A binder for this site on the Smr domain of endonuclease MutS2 from Gemmatimonas aurantiaca had to meet several chemical demands at once. The surface combined strand backbone, an aromatic side chain and charges of both signs, so nonpolar atoms had to be covered without leaving polar groups short of partners. All structures and outcomes described here were computed, and none was measured in an assay.

Target sequence: VDVRGLRVDEVDDQVLQALDAAVRNDLRELRIIHGKGTGALRSRVSEMLKKDTRVTGFRLGAWNEGGAGVTVAELA

Starting minibinder, 83 residues: PSLEDRAIAVMRRLAGKSKMLSSGYRSVARLLQGARTVSAKIRVAERLLDYNADVAELLSEADRREIKAAGEDLLAELRRERQ

Here is the predicted structure of the unmutated complex.
């Protein structure tokens, strides 16, 4: 899911919808493209992932995954 | 120990203590070890400095200073070697 350009308050719905879809399709991970910017979107995404019980862990992308502009959520 | 080895050790330690940063610092460490020329190592060191800036808010002040110094010292050495 790509949330670049969204306001922080718009990010919640997009991330929740993407998490729901990923879990329903039995995906093991979800890539969330938030960009680098000031880090505000990255921080909000991290906060959401910490709270979601379907997420078993998360990390920034490897360099071939988009690096610091991408968060990879690991799903149950 | 070389400046390269010191930078790699710091990167591996940061990757081991932070899940969030694990893939980024392991990637840089691997690329630096695998680079075969001074010019290739310079490019990796420059990417390390960019990554450090990108993730600065996720690092403690002590870790930020340590990895910044390791990267800058390495890059300066490599640039002198290319001269």
């Amino acid at each position: 899911v790509d949330v670049r350009g969204l306001r922080v308050d718009e990010v919640d719905d997009q991330v929740l919808q993407a998490l729901d879809a990923a879990v329903r399709n039995d995906l093991r991970e979800l890539r969330i493209i938030h960009g680098k910017g000031t880090g505000a979107l990255r921080s909000r995404v991290s906060e959401m992932l910490k709270k979601d019980t379907r997420v078993t862990g998360f990390r920034l992308g490897a360099w071939n995954e988009g690096g610091a502009g991408v968060t990879v959520a690991e799903l149950a | 120990p070389s400046l390269e080895d010191r930078a790699i050790a710091v990167m591996r330690r940061l990757a081991g203590k932070s899940k969030m940063l694990s893939s980024g610092y392991r990637s840089v460490a691997r690329l630096l070890q695998g680079a075969r020329t001074v010019s290739a190592k310079i490019r990796v060191a420059e990417r390390l400095l960019d990554y450090n800036a990108d993730v600065a808010e996720l690092l403690s002040e002590a870790d930020r200073r340590e990895i910044k110094a390791a990267g800058e010292d390495l890059l300066a050495e490599l640039r002198r070697e290319r001269q």

In the starting model, helix 2 of the binder lay along target residues Gly57 to Trp63 and reached Glu74, while helix 3 met target Lys36, Arg42, Trp63 and Ala68. Each variant was made from, and compared with, the working design, meaning the best sequence so far. A mutation was carried forward only if it improved on that design.

## Variant 1: L21F

L21F scored below the working design. Binder Leu21, in helix 2, had only grazed target Leu60, and the phenylalanine variant could not be placed reliably on the target. So marginal a contact did little to explain the loss.

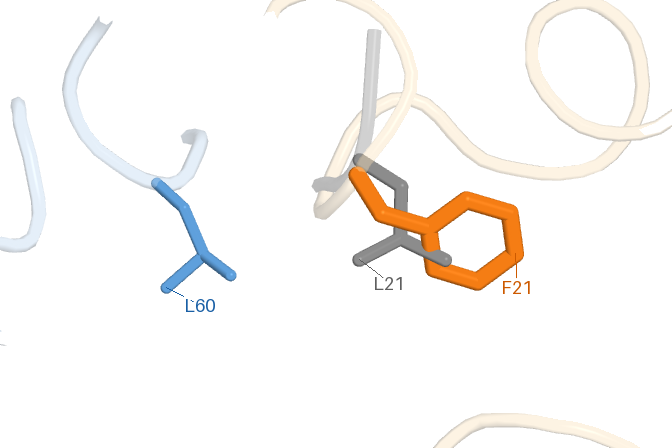
L21F beside target Leu60, with the old side chain in gray, the new one in orange and the target in blue. Throughout, dashed lines are the polar contacts of just the one model drawn; the discussion ignores those that don't recur across predictions.

## Variant 2: M20F

M20F left computed binding about the same and was not retained. Binder Met20, in helix 2, rested against target strand residues Phe58, Arg59 and Leu60 and formed a main-chain hydrogen bond with the Leu60 backbone. Phenylalanine preserved all of this and also reached target Arg42, suggesting that another large hydrophobic group could serve here.

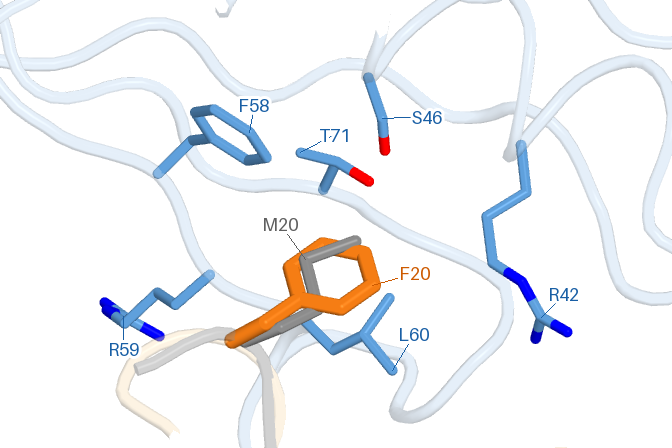
M20F among target Arg42, Phe58, Arg59 and Leu60.

## Variant 3: S23F

Computed binding went down with S23F. Binder Ser23, in helix 2, had hydrogen-bonded to target Arg59 and lain against both Arg59 and Ala62. No dependable arrangement emerged with phenylalanine, perhaps because a rigid ring could not fit where the helix ran close to the target.

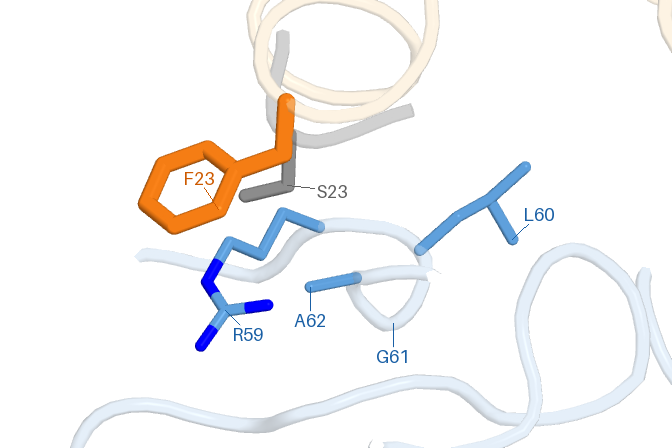
S23F alongside target Arg59 to Ala62.

## Variant 4: K19E

The charge reversal K19E was predicted to be damaging. Binder Lys19, in helix 2, had touched target Gly57 and formed a salt bridge with target Glu74. Glutamate presumably turned that attraction into repulsion between carboxylates, although the variant's binding mode was uncertain.

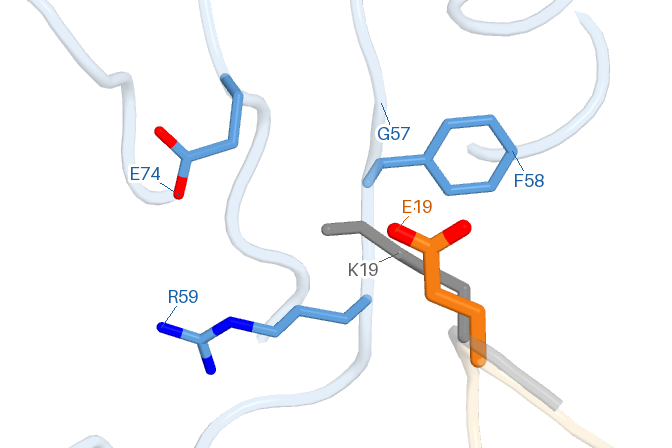
K19E near target Gly57 and Glu74.

## Variant 5: Y51V

Y51V scored far below the working design. Binder Tyr51 had extended from helix 3 to Ala68 in a target loop. With valine the complex was poorly defined, and the short, branched side chain probably could not replace the broad packing surface of the ring.

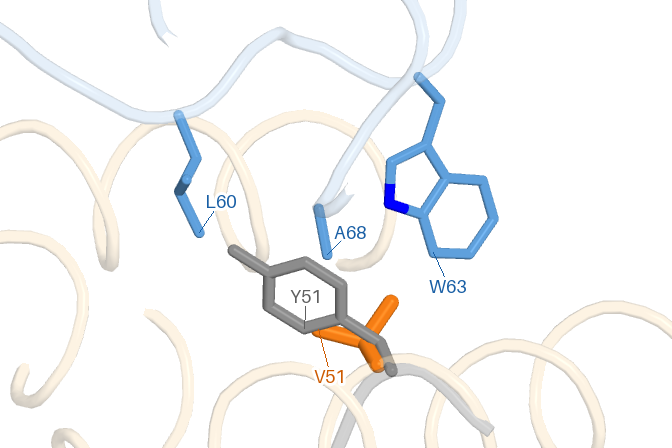
Y51V laid onto the earlier design's pose, with target Leu60, Trp63 and Ala68.

## Variant 6: L21I

With L21I, computed binding fell. The binder's leucine had scarcely met target Leu60, yet its isomer left the docking uncertain. Since phenylalanine had also fared worse, leucine's particular shape may have mattered for the binder's own helical packing.

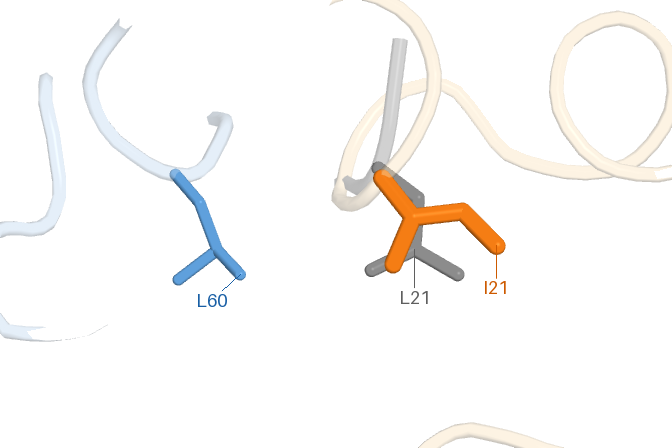
L21I next to target Leu60.

## Variant 7: S27F

S27F was predicted to be damaging. Binder Ser27, in helix 2, had sat against target Trp63. Although two aromatic rings can pack favorably, no convincing complex was obtained with phenylalanine, which may have lacked room beside the indole.

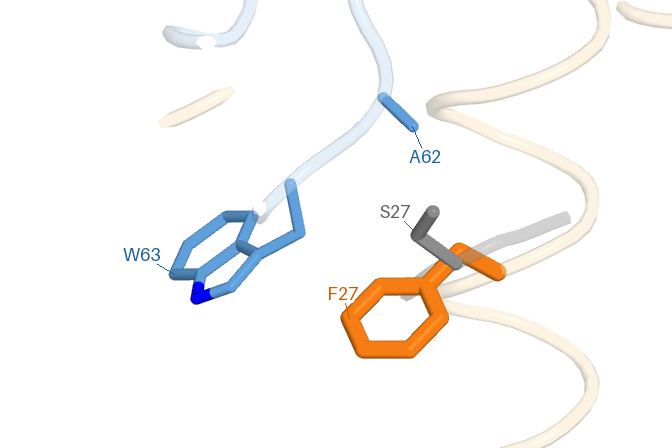
S27F facing target Ala62 and Trp63.

## Variant 8: E57Q

E57Q scored about level with the working design and was set aside. Binder Glu57, in helix 3, had formed a salt bridge with target Arg42. Glutamine instead hydrogen-bonded to that arginine and to the backbone of target Thr38, so neutral polar contacts apparently compensated for the lost charge pair.

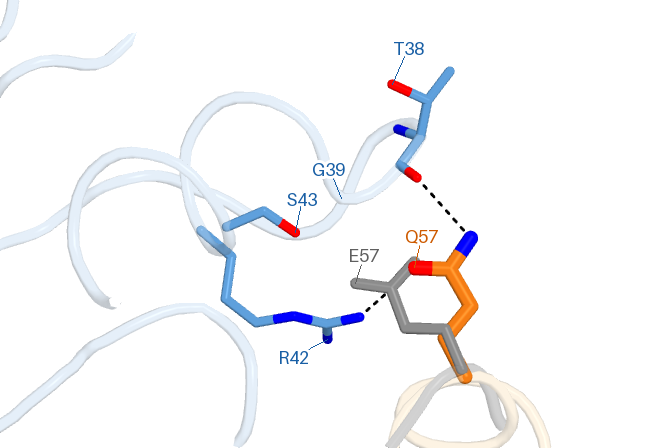
E57Q with target Thr38 and Arg42.

## Variant 9: Y51R

Computed binding dropped sharply with Y51R. The binder's tyrosine had leaned on target Ala68, whereas the arginine variant had no well-defined position on the target. Taken with valine, this suggested that length could not substitute for an uncharged aromatic ring on this largely nonpolar patch.

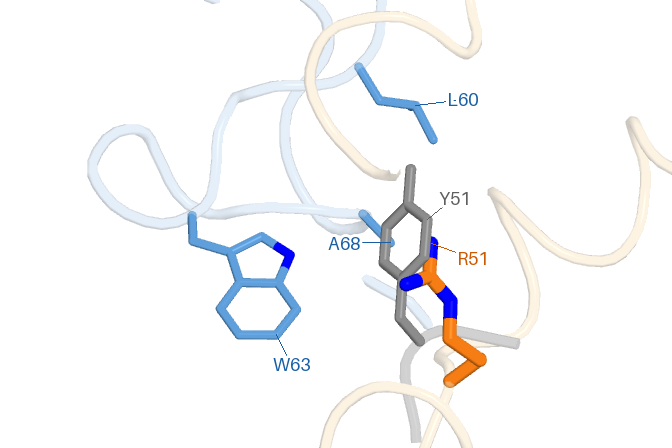
Y51R superimposed on the earlier design's pose, near target Leu60, Trp63 and Ala68.

## Variant 10: S27A

S27A scored below the working design. Binder Ser27 had adjoined target Trp63, and removing its hydroxyl left the modelled complex unreliable. Bulk could not explain both this result and that of phenylalanine; a nonpolar side chain may simply have suited the position poorly.

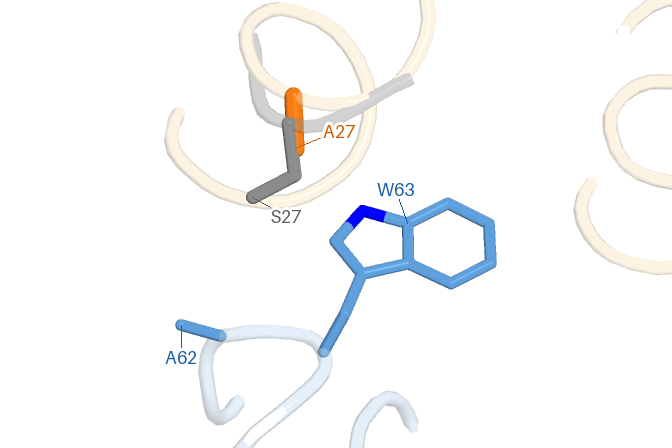
S27A beside target Ala62 and Trp63.

## Variant 11: R47L

R47L was predicted to be tolerated, with no gain to carry forward. At this binder position in helix 3, both arginine and leucine lay against target Trp63. Arginine's contribution at this stage therefore seemed to come from its hydrocarbon stem more than its charge.

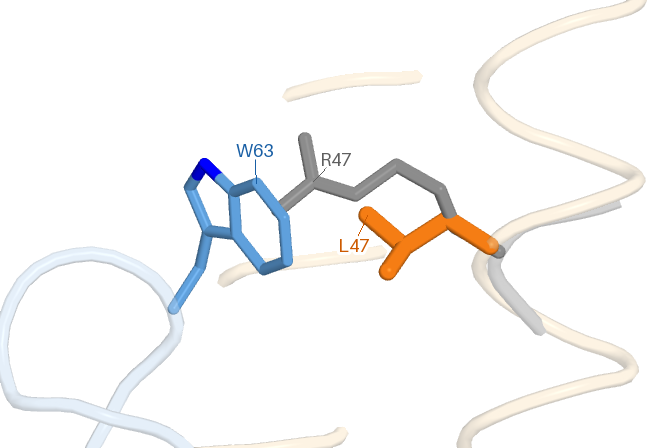
R47L and target Trp63.

## Variant 12: M20R

M20R lowered computed binding. Binder Met20 had covered target Phe58, Arg59 and Leu60, and the arginine variant gave no trustworthy placement. Because phenylalanine had been tolerated, the likely difficulty was a positive charge among hydrophobic groups and close to target arginines.

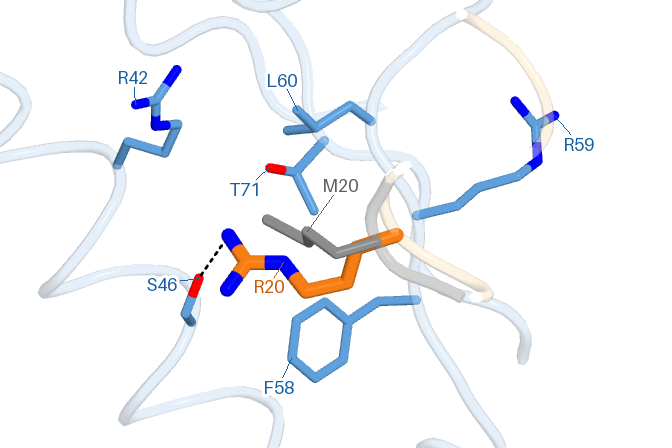
M20R amid target Arg42, Phe58, Arg59 and Leu60.

## Variant 13: S23M

Computed binding was essentially unchanged by S23M, so serine stayed. Methionine lost the hydrogen bond to target Arg59 but maintained contact with Arg59 and Ala62. That bond thus appeared dispensable, and a flexible chain may have adapted where phenylalanine could not.

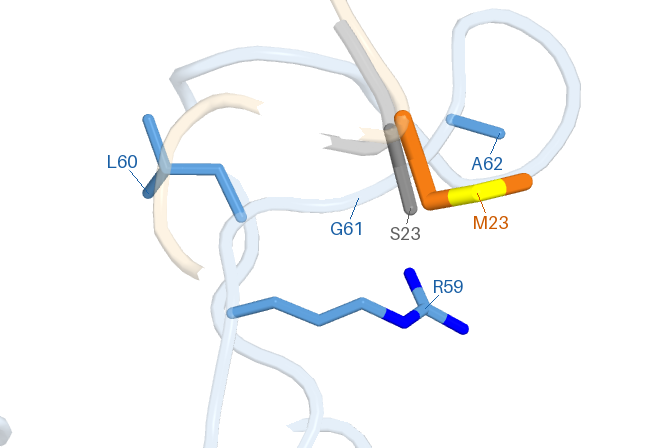
S23M along target Arg59 to Ala62.

## Variant 14: S23A

S23A scored above the working design and replaced it. Alanine also gave up the hydrogen bond while remaining against target Arg59 and Ala62. Nearby, binder Ser27 exchanged its packing against target Trp63 for a hydrogen bond to that residue's backbone. This bond had also appeared with M20F and R47L without net benefit, so alanine's compact fit and strong helix preference offered a likelier explanation.

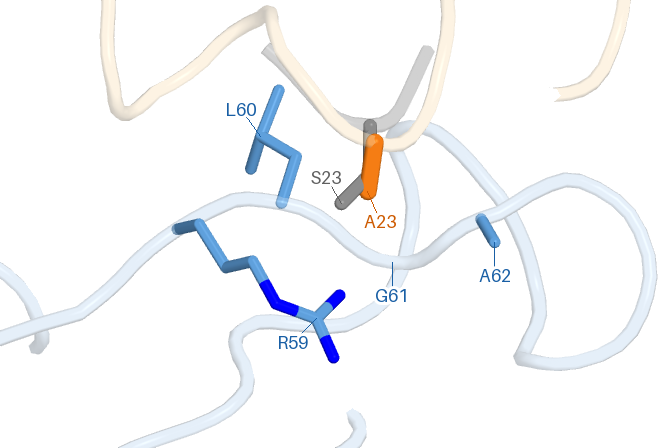
S23A opposite target Arg59 to Ala62.

## Variant 15: L31Y

Added to S23A, L31Y was predicted to be advantageous and was kept. Tyrosine, like leucine, contacted target Trp63 from helix 2, and binder Val44 now joined it there. The aromatic ring plausibly enclosed the indole better, outweighing any repulsion from a new approach of binder Arg47 to target Lys36.

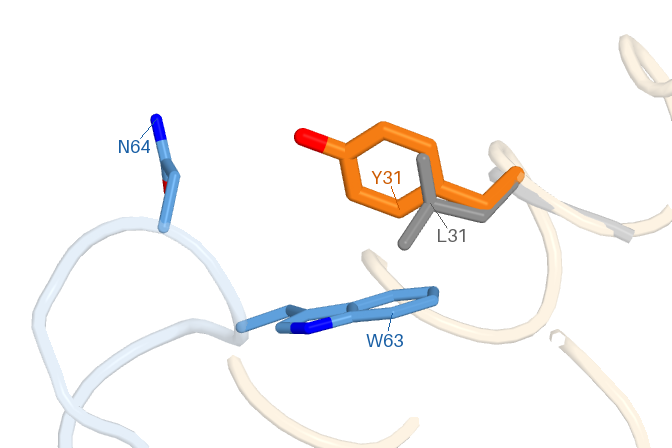
L31Y near target Trp63 and Asn64.

## Variant 16: Y31W

Computed binding went down with Y31W, and tyrosine remained. The larger ring only brushed target Trp63. Binder Val28 gained contact with that residue, but binder Val44 lost it, and binder Ser27 parted from target Ala62. Tryptophan seemingly disturbed the local fit, a cost that separating binder Arg47 from target Lys36 did not repay.

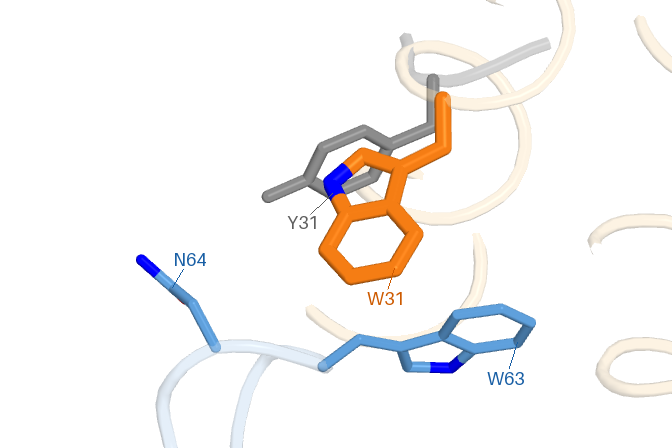
Y31W with target Trp63 and Asn64.

## Variant 17: V28G

V28G raised computed binding and joined S23A/L31Y in the working design. Neither valine nor glycine at this helix 2 position made more than glancing contact with target Trp63, but the surroundings changed. The backbone of binder Gly24 gained a hydrogen bond to Trp63, binder Arg47 bonded to the Trp63 backbone, and binder Leu48 closed against the same residue, while binder Tyr51 left target Ala68. Removing valine's side chain probably let the indole settle more deeply between the helices, despite glycine's usual cost to helix stability.

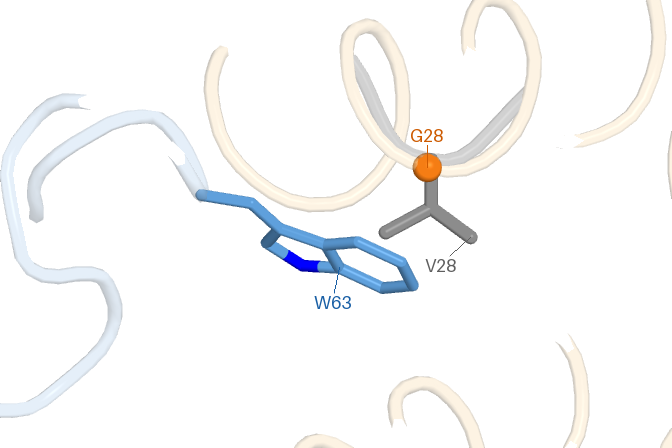
V28G beside target Trp63.

## Variant 18: S27G

S27G was predicted to be tolerated but was not adopted. Binder Ser27 had touched target Ala62 and hydrogen-bonded to the Trp63 backbone, whereas glycine made no persistent contact. The backbone hydrogen bond from binder Asp54 to target Arg42 also disappeared. The contacts did not explain why these losses cost so little, and the alanine result, obtained in an earlier background, was not directly comparable.

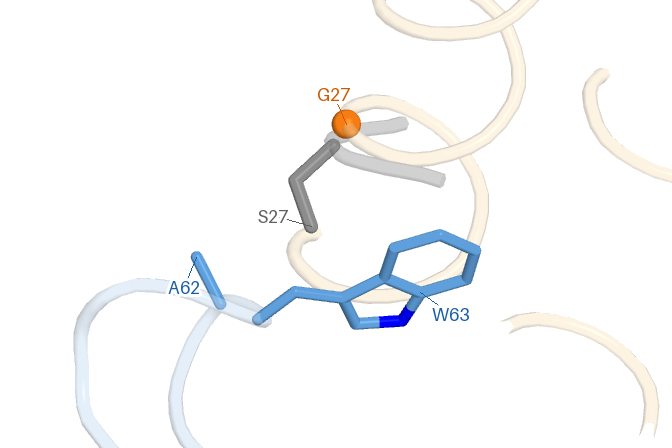
S27G next to target Ala62 and Trp63.

## Variant 19: A23K

A23K scored below the working design. Lysine retained alanine's contacts with target Arg59 and Ala62, so no lost partner accounted for the decline. Since the similarly long methionine had been tolerated in place of serine, a positive charge near Arg59 was a plausible cause.

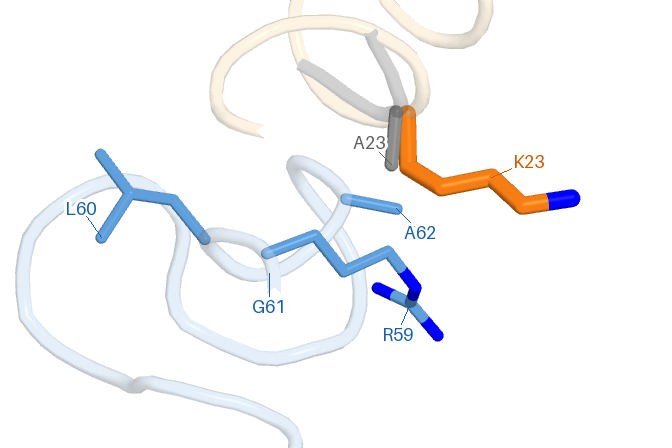
A23K alongside target Arg59 to Ala62.

## The final design and the demands of the site

The best design, S23A/V28G/L31Y, scored far above the start, and its interface was predicted with confidence.

Final sequence: PSLEDRAIAVMRRLAGKSKMLSAGYRSGARYLQGARTVSAKIRVAERLLDYNADVAELLSEADRREIKAAGEDLLAELRRERQ

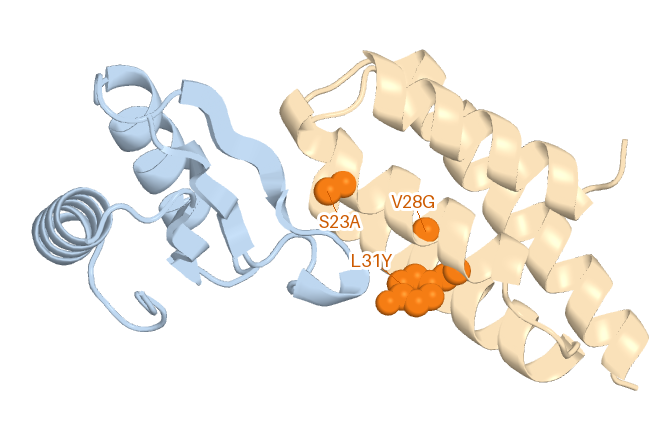
The final complex, with the target in pale blue, the binder in pale orange and the side chains that differ from the start as orange spheres.

Overall, the predictions favored a binder that surrounded target Trp63. Binder Tyr31, Val44, Arg47, Leu48 and Tyr51 supplied the packing, Gly24, Ser27 and Arg47 supplied hydrogen bonds, and Gly28 apparently made room. Along the target strand, they favored a large hydrophobic residue at binder position 20, with its backbone paired to target Leu60, and alanine at position 23. Binder Lys19, Asp54 and Glu57 matched the charges of target Glu74, Lys36 and Arg42, respectively, although glutamine served about equally at 57 and Asp54 was never varied.

The predictions argued most strongly against replacing binder Tyr51 with valine or arginine. They also disfavored a negative charge at binder position 19, positive charges at 20 or 23, phenylalanine at 23, nonpolar side chains at 27, tryptophan at 31, and either tested replacement of Leu21.